A helical surface that mixes exposed hydrophobic and aromatic side chains with charged ones poses a chemical problem: a binder must cover the greasy parts without stranding polar groups away from water. Here that surface belongs to a conserved protein from Sulfolobus acidocaldarius, and the binder is a nanobody. All structures and binding outcomes below are computed rather than measured.

The target sequence is: MSIDKDFLLIQDMILAKTSIEKALLHVNSRNEKTVYSWVQRELSGFFRKYSKNKDLANDIIKIQECISKEDYICLKQQLLSTKKKIEDQIDLLYKSMYRRAS

The starting nanobody is: QVQLQESGGGLVQAGGSLRLSCAAAGRSISNADMGWFRQAPGKEREFVGTMLGSIGTKYYADSVKGRFIISRDNAKNTVYLQMNSLKPEDTAVYYCAALYYDQRLGISGFYWGQGTQVTVSS

Co-folded model of the target and the binder:
């Protein structure tokens, strides 16, 4: 809609991406007994904020399923996939901001 | 990786003018999207205006359009906000922001300055 919304939405999505990156740091640790609880705590805010977002809701469900099953490969792959989707959305928002400014 | 420092705030009477500066260190702002925001006590931070990219396309909030002018000096790595015909409702802490986009990596950073106080008395 307006450039001020795009500018601030991009910042918000960068913060969401940062949450996923921090979760990936936990996944890359060798402590497999605690990794799932660390990821759950790290992402609790992200889950609450984006659980009804049409583009991310299914990704959230899949991440939560990987945690529940304690499936390391599932969790790592789904976090990477979600990070890529957020990056693509940031890029689309950025390009939309420029189209409206011109 | 970039530090932004605003300056030039102060007390001014209604109808007066101030020029704010936002000096950047650590990274060039010549291709960055630069924004100005403000926050009055007890209110949410609101958009003031932006200068986008190296071409410098400008866009302003309706409340300041025609009174505020954004400019940039790439040699000094500094963006400015010229504020004219100031009103008491312009009283706020003013913040600059920088958004960096890398064509290969996408958005590579979003940074806020520390803010400078502007007070407009009647």
């Amino acid at each position: 809609m307006s450039i001020d919304k795009d500018f601030l939405l991009i910042q918000d999505m960068i913060l969401a991406k940062t949450s996923i990156e921090k979760a990936l740091l936990h996944v890359n640790s060798r402590n497999e007994k605690t990794v799932y609880s660390w990821v759950q705590r790290e992402l609790s805010g992200f889950f609450r904020k984006y659980s009804k977002n049409k583009d991310l809701a299914n990704d959230i469900i899949k991440i939560q399923e990987c945690i529940s099953k304690e499936d390391y490969i599932c969790l790592k792959q789904q976090l990477l996939s979600t990070k890529k989707k957020i990056e693509d959305q940031i890029d689309l928002l950025y390009k939309s901001m420029y189209r409206r400014a011109s | 990786q970039v530090q932004l420092q605003e300056s030039g705030g102060g007390l001014v009477q209604a109808g007066g003018s101030l020029r704010l500066s936002c000096a950047a260190a650590g990274r060039s702002i010549s291709n960055a999207d630069m924004g100005w925001f403000r926050q009055a006590p007890g209110k949410e931070r609101e958009f003031v205006g932006t200068m986008l990219g190296s071409i410098g396309t400008k866009y302003y909030a309706d409340s300041v359009k025609g009174r505020f002018i954004i400019s940039r000096d790439n040699a000094k790595n500094t963006v400015y906000l010229q504020m004219n015909s100031l009103k008491p409702e312009d009283t706020a802490v003013y913040y600059c922001a920088a958004l960096y986009y890398d064509q290969r990596l996408g958005i590579s950073g979003f940074y806020w300055g520390q803010g400078t106080q502007v007070t407009v008395s009647s």

Numbering runs sequentially along each chain, not by an antibody scheme. Each mutant changes the best nanobody so far, the incumbent, and is compared with it.

Consider Gly53 to Trp in CDR2, where the glycine backbone hydrogen-bonds to target Tyr98. Does it raise, lower, or preserve binding? It greatly raises predicted binding, and this mutant becomes the incumbent. The backbone bond persists, and binder Ile55 now rests against target Tyr98 and Ala101. Tryptophan adds no contact of its own, so it may help by shaping the loop.

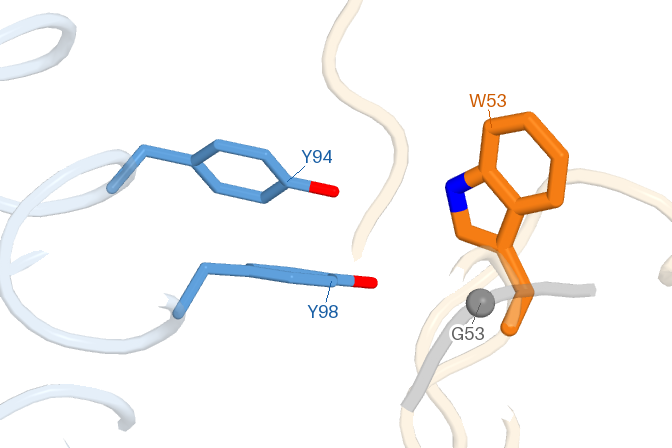
Gly53 to Trp beside target Tyr94 and Tyr98, with the old residue gray, the new orange and the target blue. Throughout, dashed lines are the polar contacts of just the one model drawn; some don't hold up in repeat predictions, and the text doesn't count them.

Ser108 in CDR3 touches target Ile14 and hydrogen-bonds to Lys17. Does Ser108 to Trp damage binding? It does; predicted binding suffers badly, and no reliable pose emerges. The indole probably crowds the site while giving up the hydroxyl's bond.

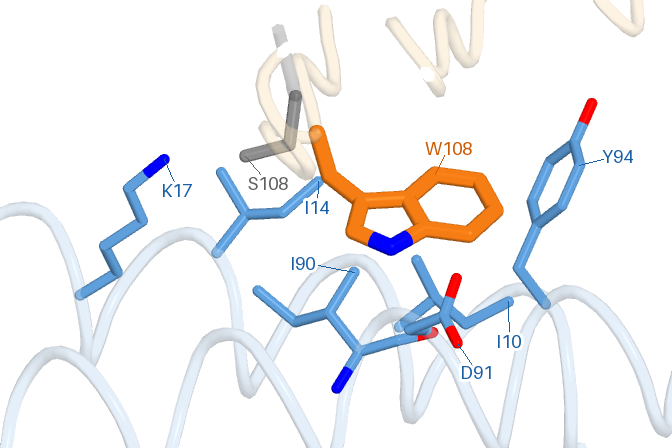
Ser108 to Trp, overlaid on the incumbent's pose near target Ile14 and Lys17.

Would Leu52 to Val, shortening a CDR2 side chain that lies against target Tyr98, be a step backward? Yes, modelled binding worsens sharply. The mutant's placement is uncertain, but valine may be too short to reach the ring.

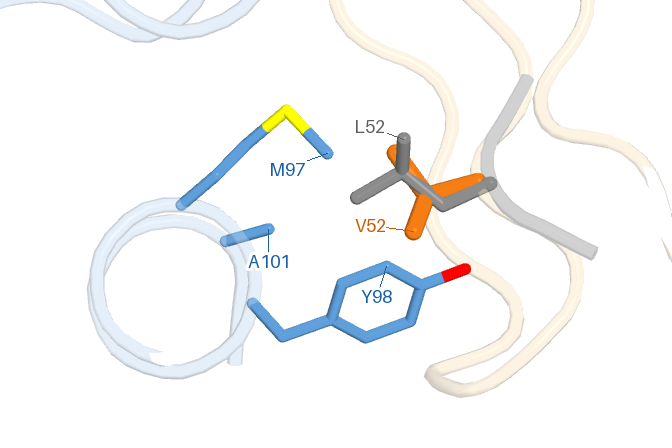
Leu52 to Val, overlaid on the incumbent's pose near target Met97, Tyr98 and Ala101.

Leu99 in CDR3 nestles among target Phe7, Ile10 and Tyr94. Does Leu99 to Phe gain or lose affinity? It loses much of its predicted affinity and has no dependable pose. A rigid ring is plausibly too large for this hydrophobic space.

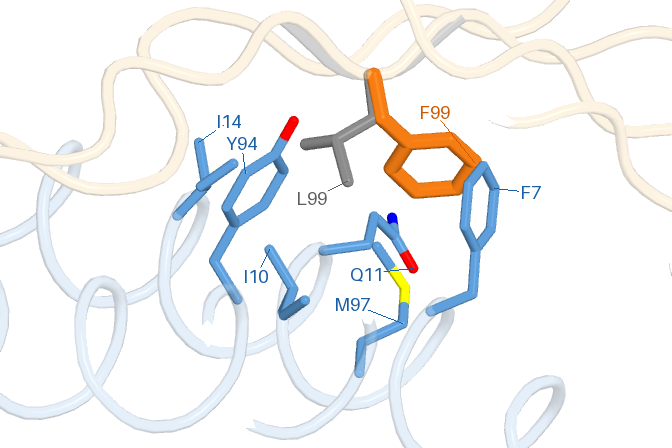
Leu99 to Phe, superimposed on the incumbent's pose among target Phe7, Ile10 and Tyr94.

Consider Trp53 to Ala with Thr57 to Ala, at CDR2 positions that respectively bond to target Tyr98 through the backbone and graze Ala101. Does binding rise, fall or hold? It falls steeply in the prediction, leaving the contacts unresolved. Losing tryptophan's bulk may unsettle the loop, though neither change is isolated.

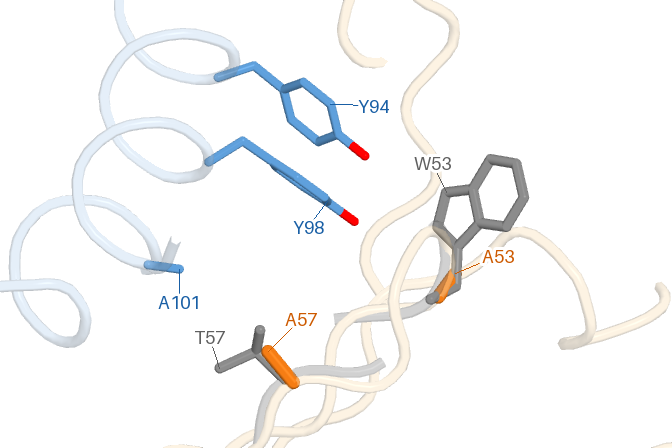
Trp53 to Ala and Thr57 to Ala, overlaid on the incumbent's pose near target Tyr98 and Ala101.

Binder Ile55 leans on target Tyr98 and Ala101, while Gly109 in CDR3 just brushes target Ile14. Does Ile55 to Tyr with Gly109 to Ala harm binding? It does; computed binding suffers severely. Both changes add bulk, but without a trustworthy structure, crowding at either site is only a guess.

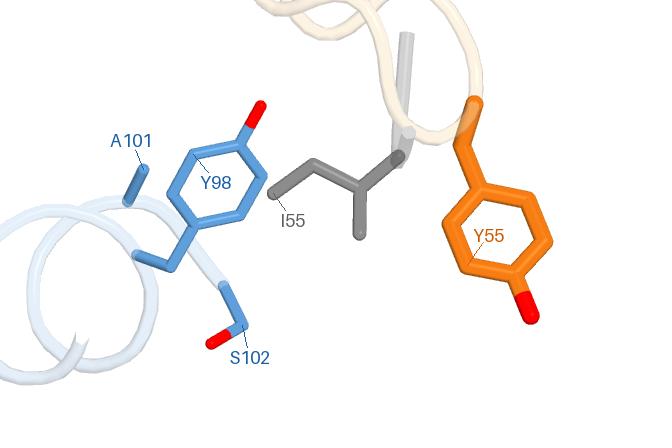
Ile55 to Tyr, set on the incumbent's pose beside target Tyr98, Ala101 and Ser102.

Tyr101 in CDR3 contacts target Ile90, Asp91 and Tyr94, and hydrogen-bonds to that aspartate. Would Tyr101 to Arg be a setback? Yes, a large predicted one, with no clear binding arrangement. Arginine could in principle pair with the aspartate, but it probably cannot replace the ring's packing.

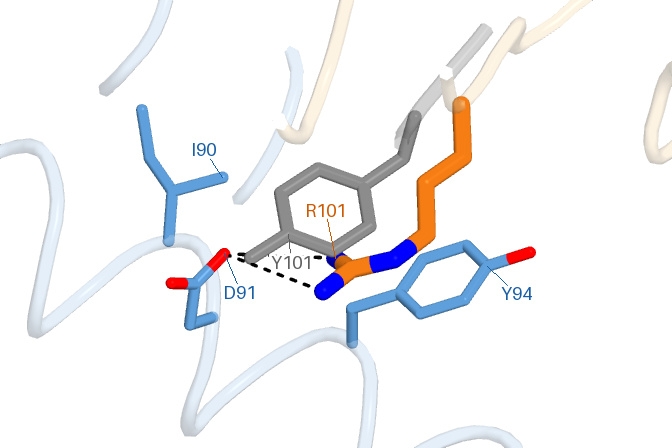
Tyr101 to Arg beside target Ile90, Asp91 and Tyr94.

Does Gly109 to Asp, at the glancing contact with target Ile14, gain or lose affinity? It is predicted to lose heavily. No firm pose shows why, but a carboxylate beside a hydrophobic side chain may be costly, or the loop may need glycine's flexibility.

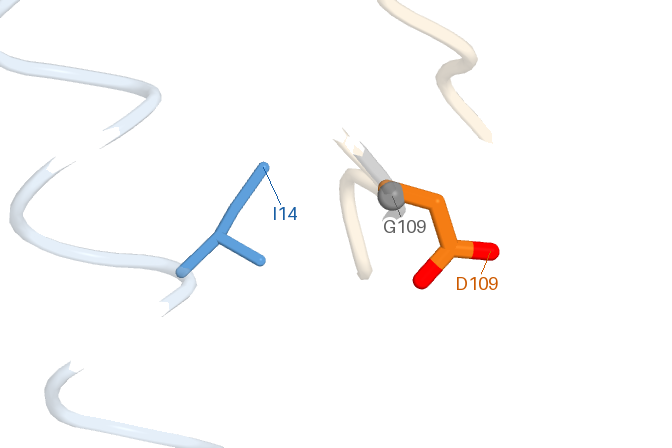
Gly109 to Asp, overlaid on the incumbent's pose next to target Ile14.

Consider Trp53 to Ser alone, where the backbone bonds to target Tyr98. Does it raise, lower, or preserve binding? It lowers predicted binding drastically, and the pose becomes uncertain. Serine offers the same backbone groups, so the large side chain seems to matter, consistent with the glycine and alanine versions.

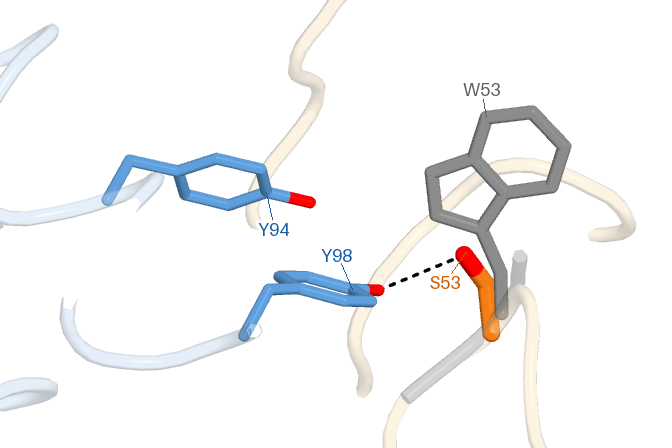
Trp53 to Ser beside target Tyr94 and Tyr98.

In CDR3, Leu99 meets target Phe7, Ile10 and Tyr94, and Phe110 meets target Phe7 and Gln11. Does Leu99 to Val with Phe110 to Ile damage binding? It does; modelled binding suffers greatly, with no settled pose. Two smaller side chains may leave target Phe7 poorly covered, though their effects cannot be separated.

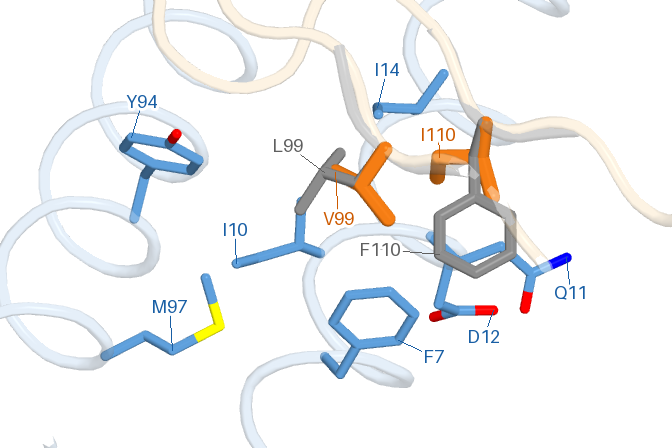
Leu99 to Val and Phe110 to Ile, overlaid on the incumbent's pose near target Phe7, Ile10, Gln11 and Tyr94.

Would Phe110 to Asn, replacing the ring against target Phe7 and Gln11, be a step backward? Yes, expected binding is far worse. The new contacts are unknown, but a small polar amide is probably a poor substitute for aromatic packing.

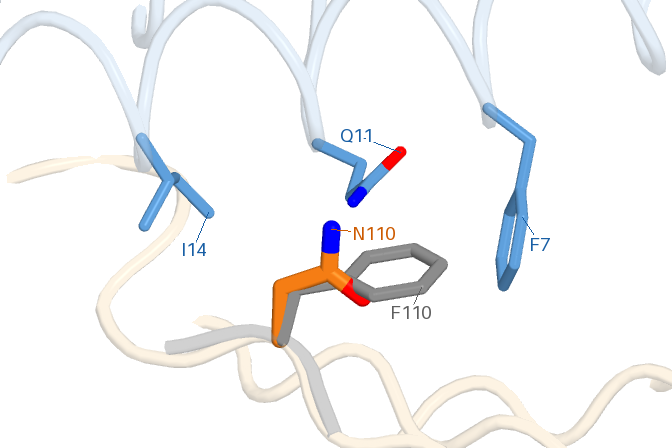
Phe110 to Asn, set on the incumbent's pose near target Phe7, Gln11 and Ile14.

Leu99 to Ile puts an isomer in the space between target Phe7, Ile10 and Tyr94. Is affinity gained or lost? Much is lost in the prediction, along with a reliable pose. Since size and hydrophobicity hardly differ, the position of the branch likely matters.

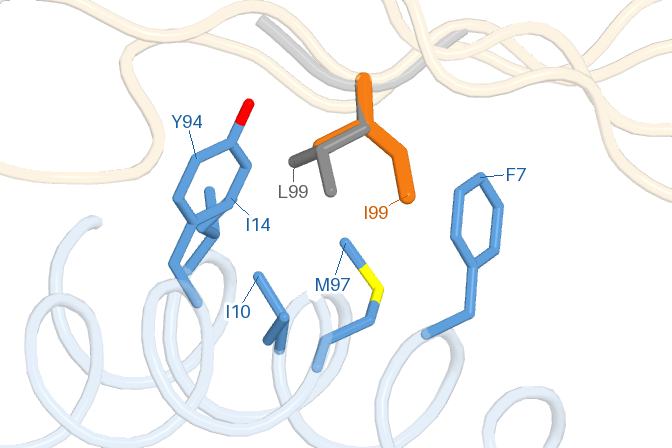
Leu99 to Ile, superimposed on the incumbent's pose among target Phe7, Ile10 and Tyr94.

Consider Leu99 to Met, facing the same three target residues. Does this flexible chain raise, lower, or preserve binding? It lowers computed binding sharply and leaves the placement in doubt. Taken with the other substitutions here, this suggests a site fitted to leucine's shape.

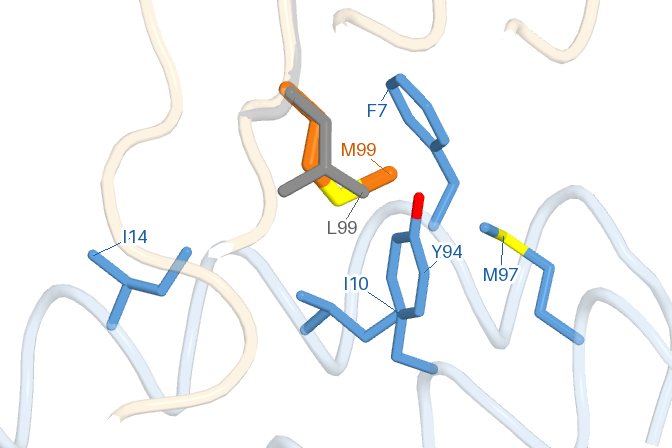
Leu99 to Met, overlaid on the incumbent's pose among target Phe7, Ile10 and Tyr94.

Binder Ser108 bonds to target Lys17 and touches Ile14, which binder Gly109 skims. Does Ser108 to Tyr with Gly109 to Thr hurt binding? It does; predicted binding drops far, with no credible pose. Either change could be responsible, but this stretch appears to have little room for larger residues.

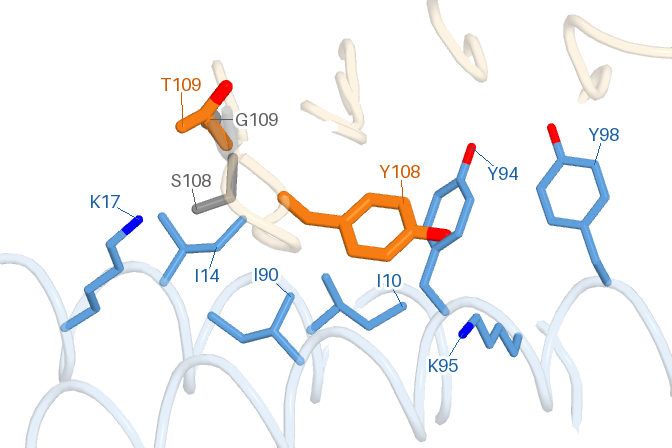
Ser108 to Tyr and Gly109 to Thr, set on the incumbent's pose near target Ile14 and Lys17.

Binder Leu52 lies against target Tyr98, and binder Tyr101 against target Ile90, Tyr94 and its hydrogen-bond partner Asp91. Would Leu52 to Tyr with Tyr101 to His set the binder back? Yes, modelled binding worsens greatly. The geometry is unresolved, so crowding at the first position and reduced reach at the second both remain possible.

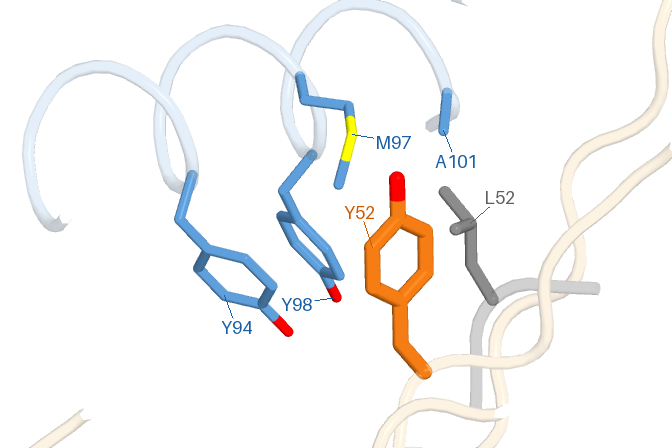
Leu52 to Tyr beside target Tyr94, Met97, Tyr98 and Ala101.

Ser54 in CDR2 makes a backbone hydrogen bond to target Tyr98, and Gln103 in CDR3 touches target Asp91. Does Ser54 to Arg with Gln103 to Arg gain or lose affinity? It gains predicted affinity, and this mutant becomes the incumbent. Arg54 keeps the backbone bond, lies against target Tyr98 and hydrogen-bonds to Tyr94. Arg103 forms a salt bridge with target Asp88 and contacts Glu87 and Asp91, though it also nears the like-charged Lys84. The acidic cluster plausibly outweighs that repulsion, but neither arginine can be credited alone.

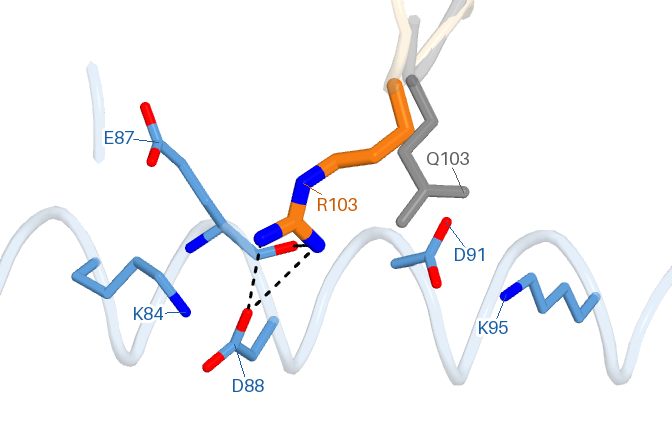
Gln103 to Arg among target Lys84, Glu87, Asp88 and Asp91.

Consider Leu52 to Phe with Ile55 to Glu, where both old residues touch target Tyr98 and the isoleucine also meets Ala101. Does binding rise, fall or hold? It is predicted to fall a long way. Phe52 contacts target Met97, Tyr98 and Ala101, and binder Ile107 picks up target Ile14, Ile90 and Tyr94. However, Glu55 scarcely reaches target Tyr98, binder Asp33 loses its packing and hydrogen bond there, and the Trp53 backbone bond disappears. The added packing apparently cannot repay the disruption around that tyrosine.

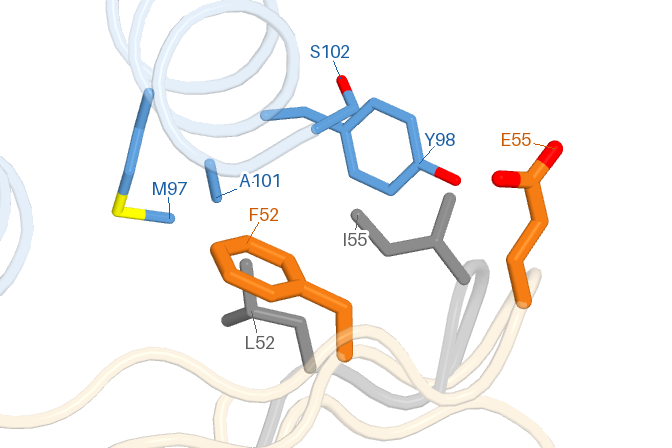
Leu52 to Phe and Ile55 to Glu beside target Met97, Tyr98, Ala101 and Ser102.

The best design carries Gly53 to Trp, Ser54 to Arg and Gln103 to Arg, and is predicted to bind far better than the start. Its sequence is: QVQLQESGGGLVQAGGSLRLSCAAAGRSISNADMGWFRQAPGKEREFVGTMLWRIGTKYYADSVKGRFIISRDNAKNTVYLQMNSLKPEDTAVYYCAALYYDRRLGISGFYWGQGTQVTVSS

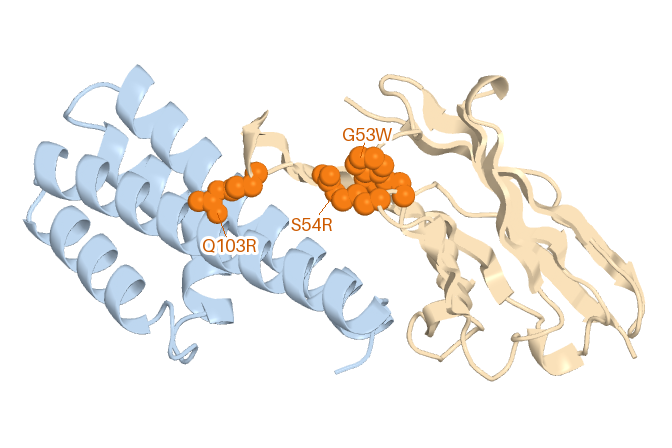
The final complex, with the target pale blue, the binder pale orange and the side chains of binder Trp53, Arg54 and Arg103 as orange spheres.

The predictions favor a binder that surrounds target Tyr94 and Tyr98 with both packing and hydrogen bonds. That means polar partners at binder positions 33 and 54, aliphatic Leu52 and Ile55, and a bulky Trp53 that seems to act indirectly. Around target Phe7 they favor leucine specifically at binder position 99 and an aromatic ring at 110, while framework Phe37, Phe47, Tyr59 and Trp112, none of them varied, line the same helix.

Toward the target's acidic patch, the favored binder offers the ring and hydroxyl of Tyr101 and the positive charge of Arg103, the latter tested only together with Arg54. Beside target Ile14 and Lys17, it stays small with Ser108 and Gly109. The predictions argue against bulk or negative charge in that short stretch, reshaping binder Leu99, shrinking its hydrophobic contact residues, and trading the bonds to target Tyr98 for extra packing elsewhere.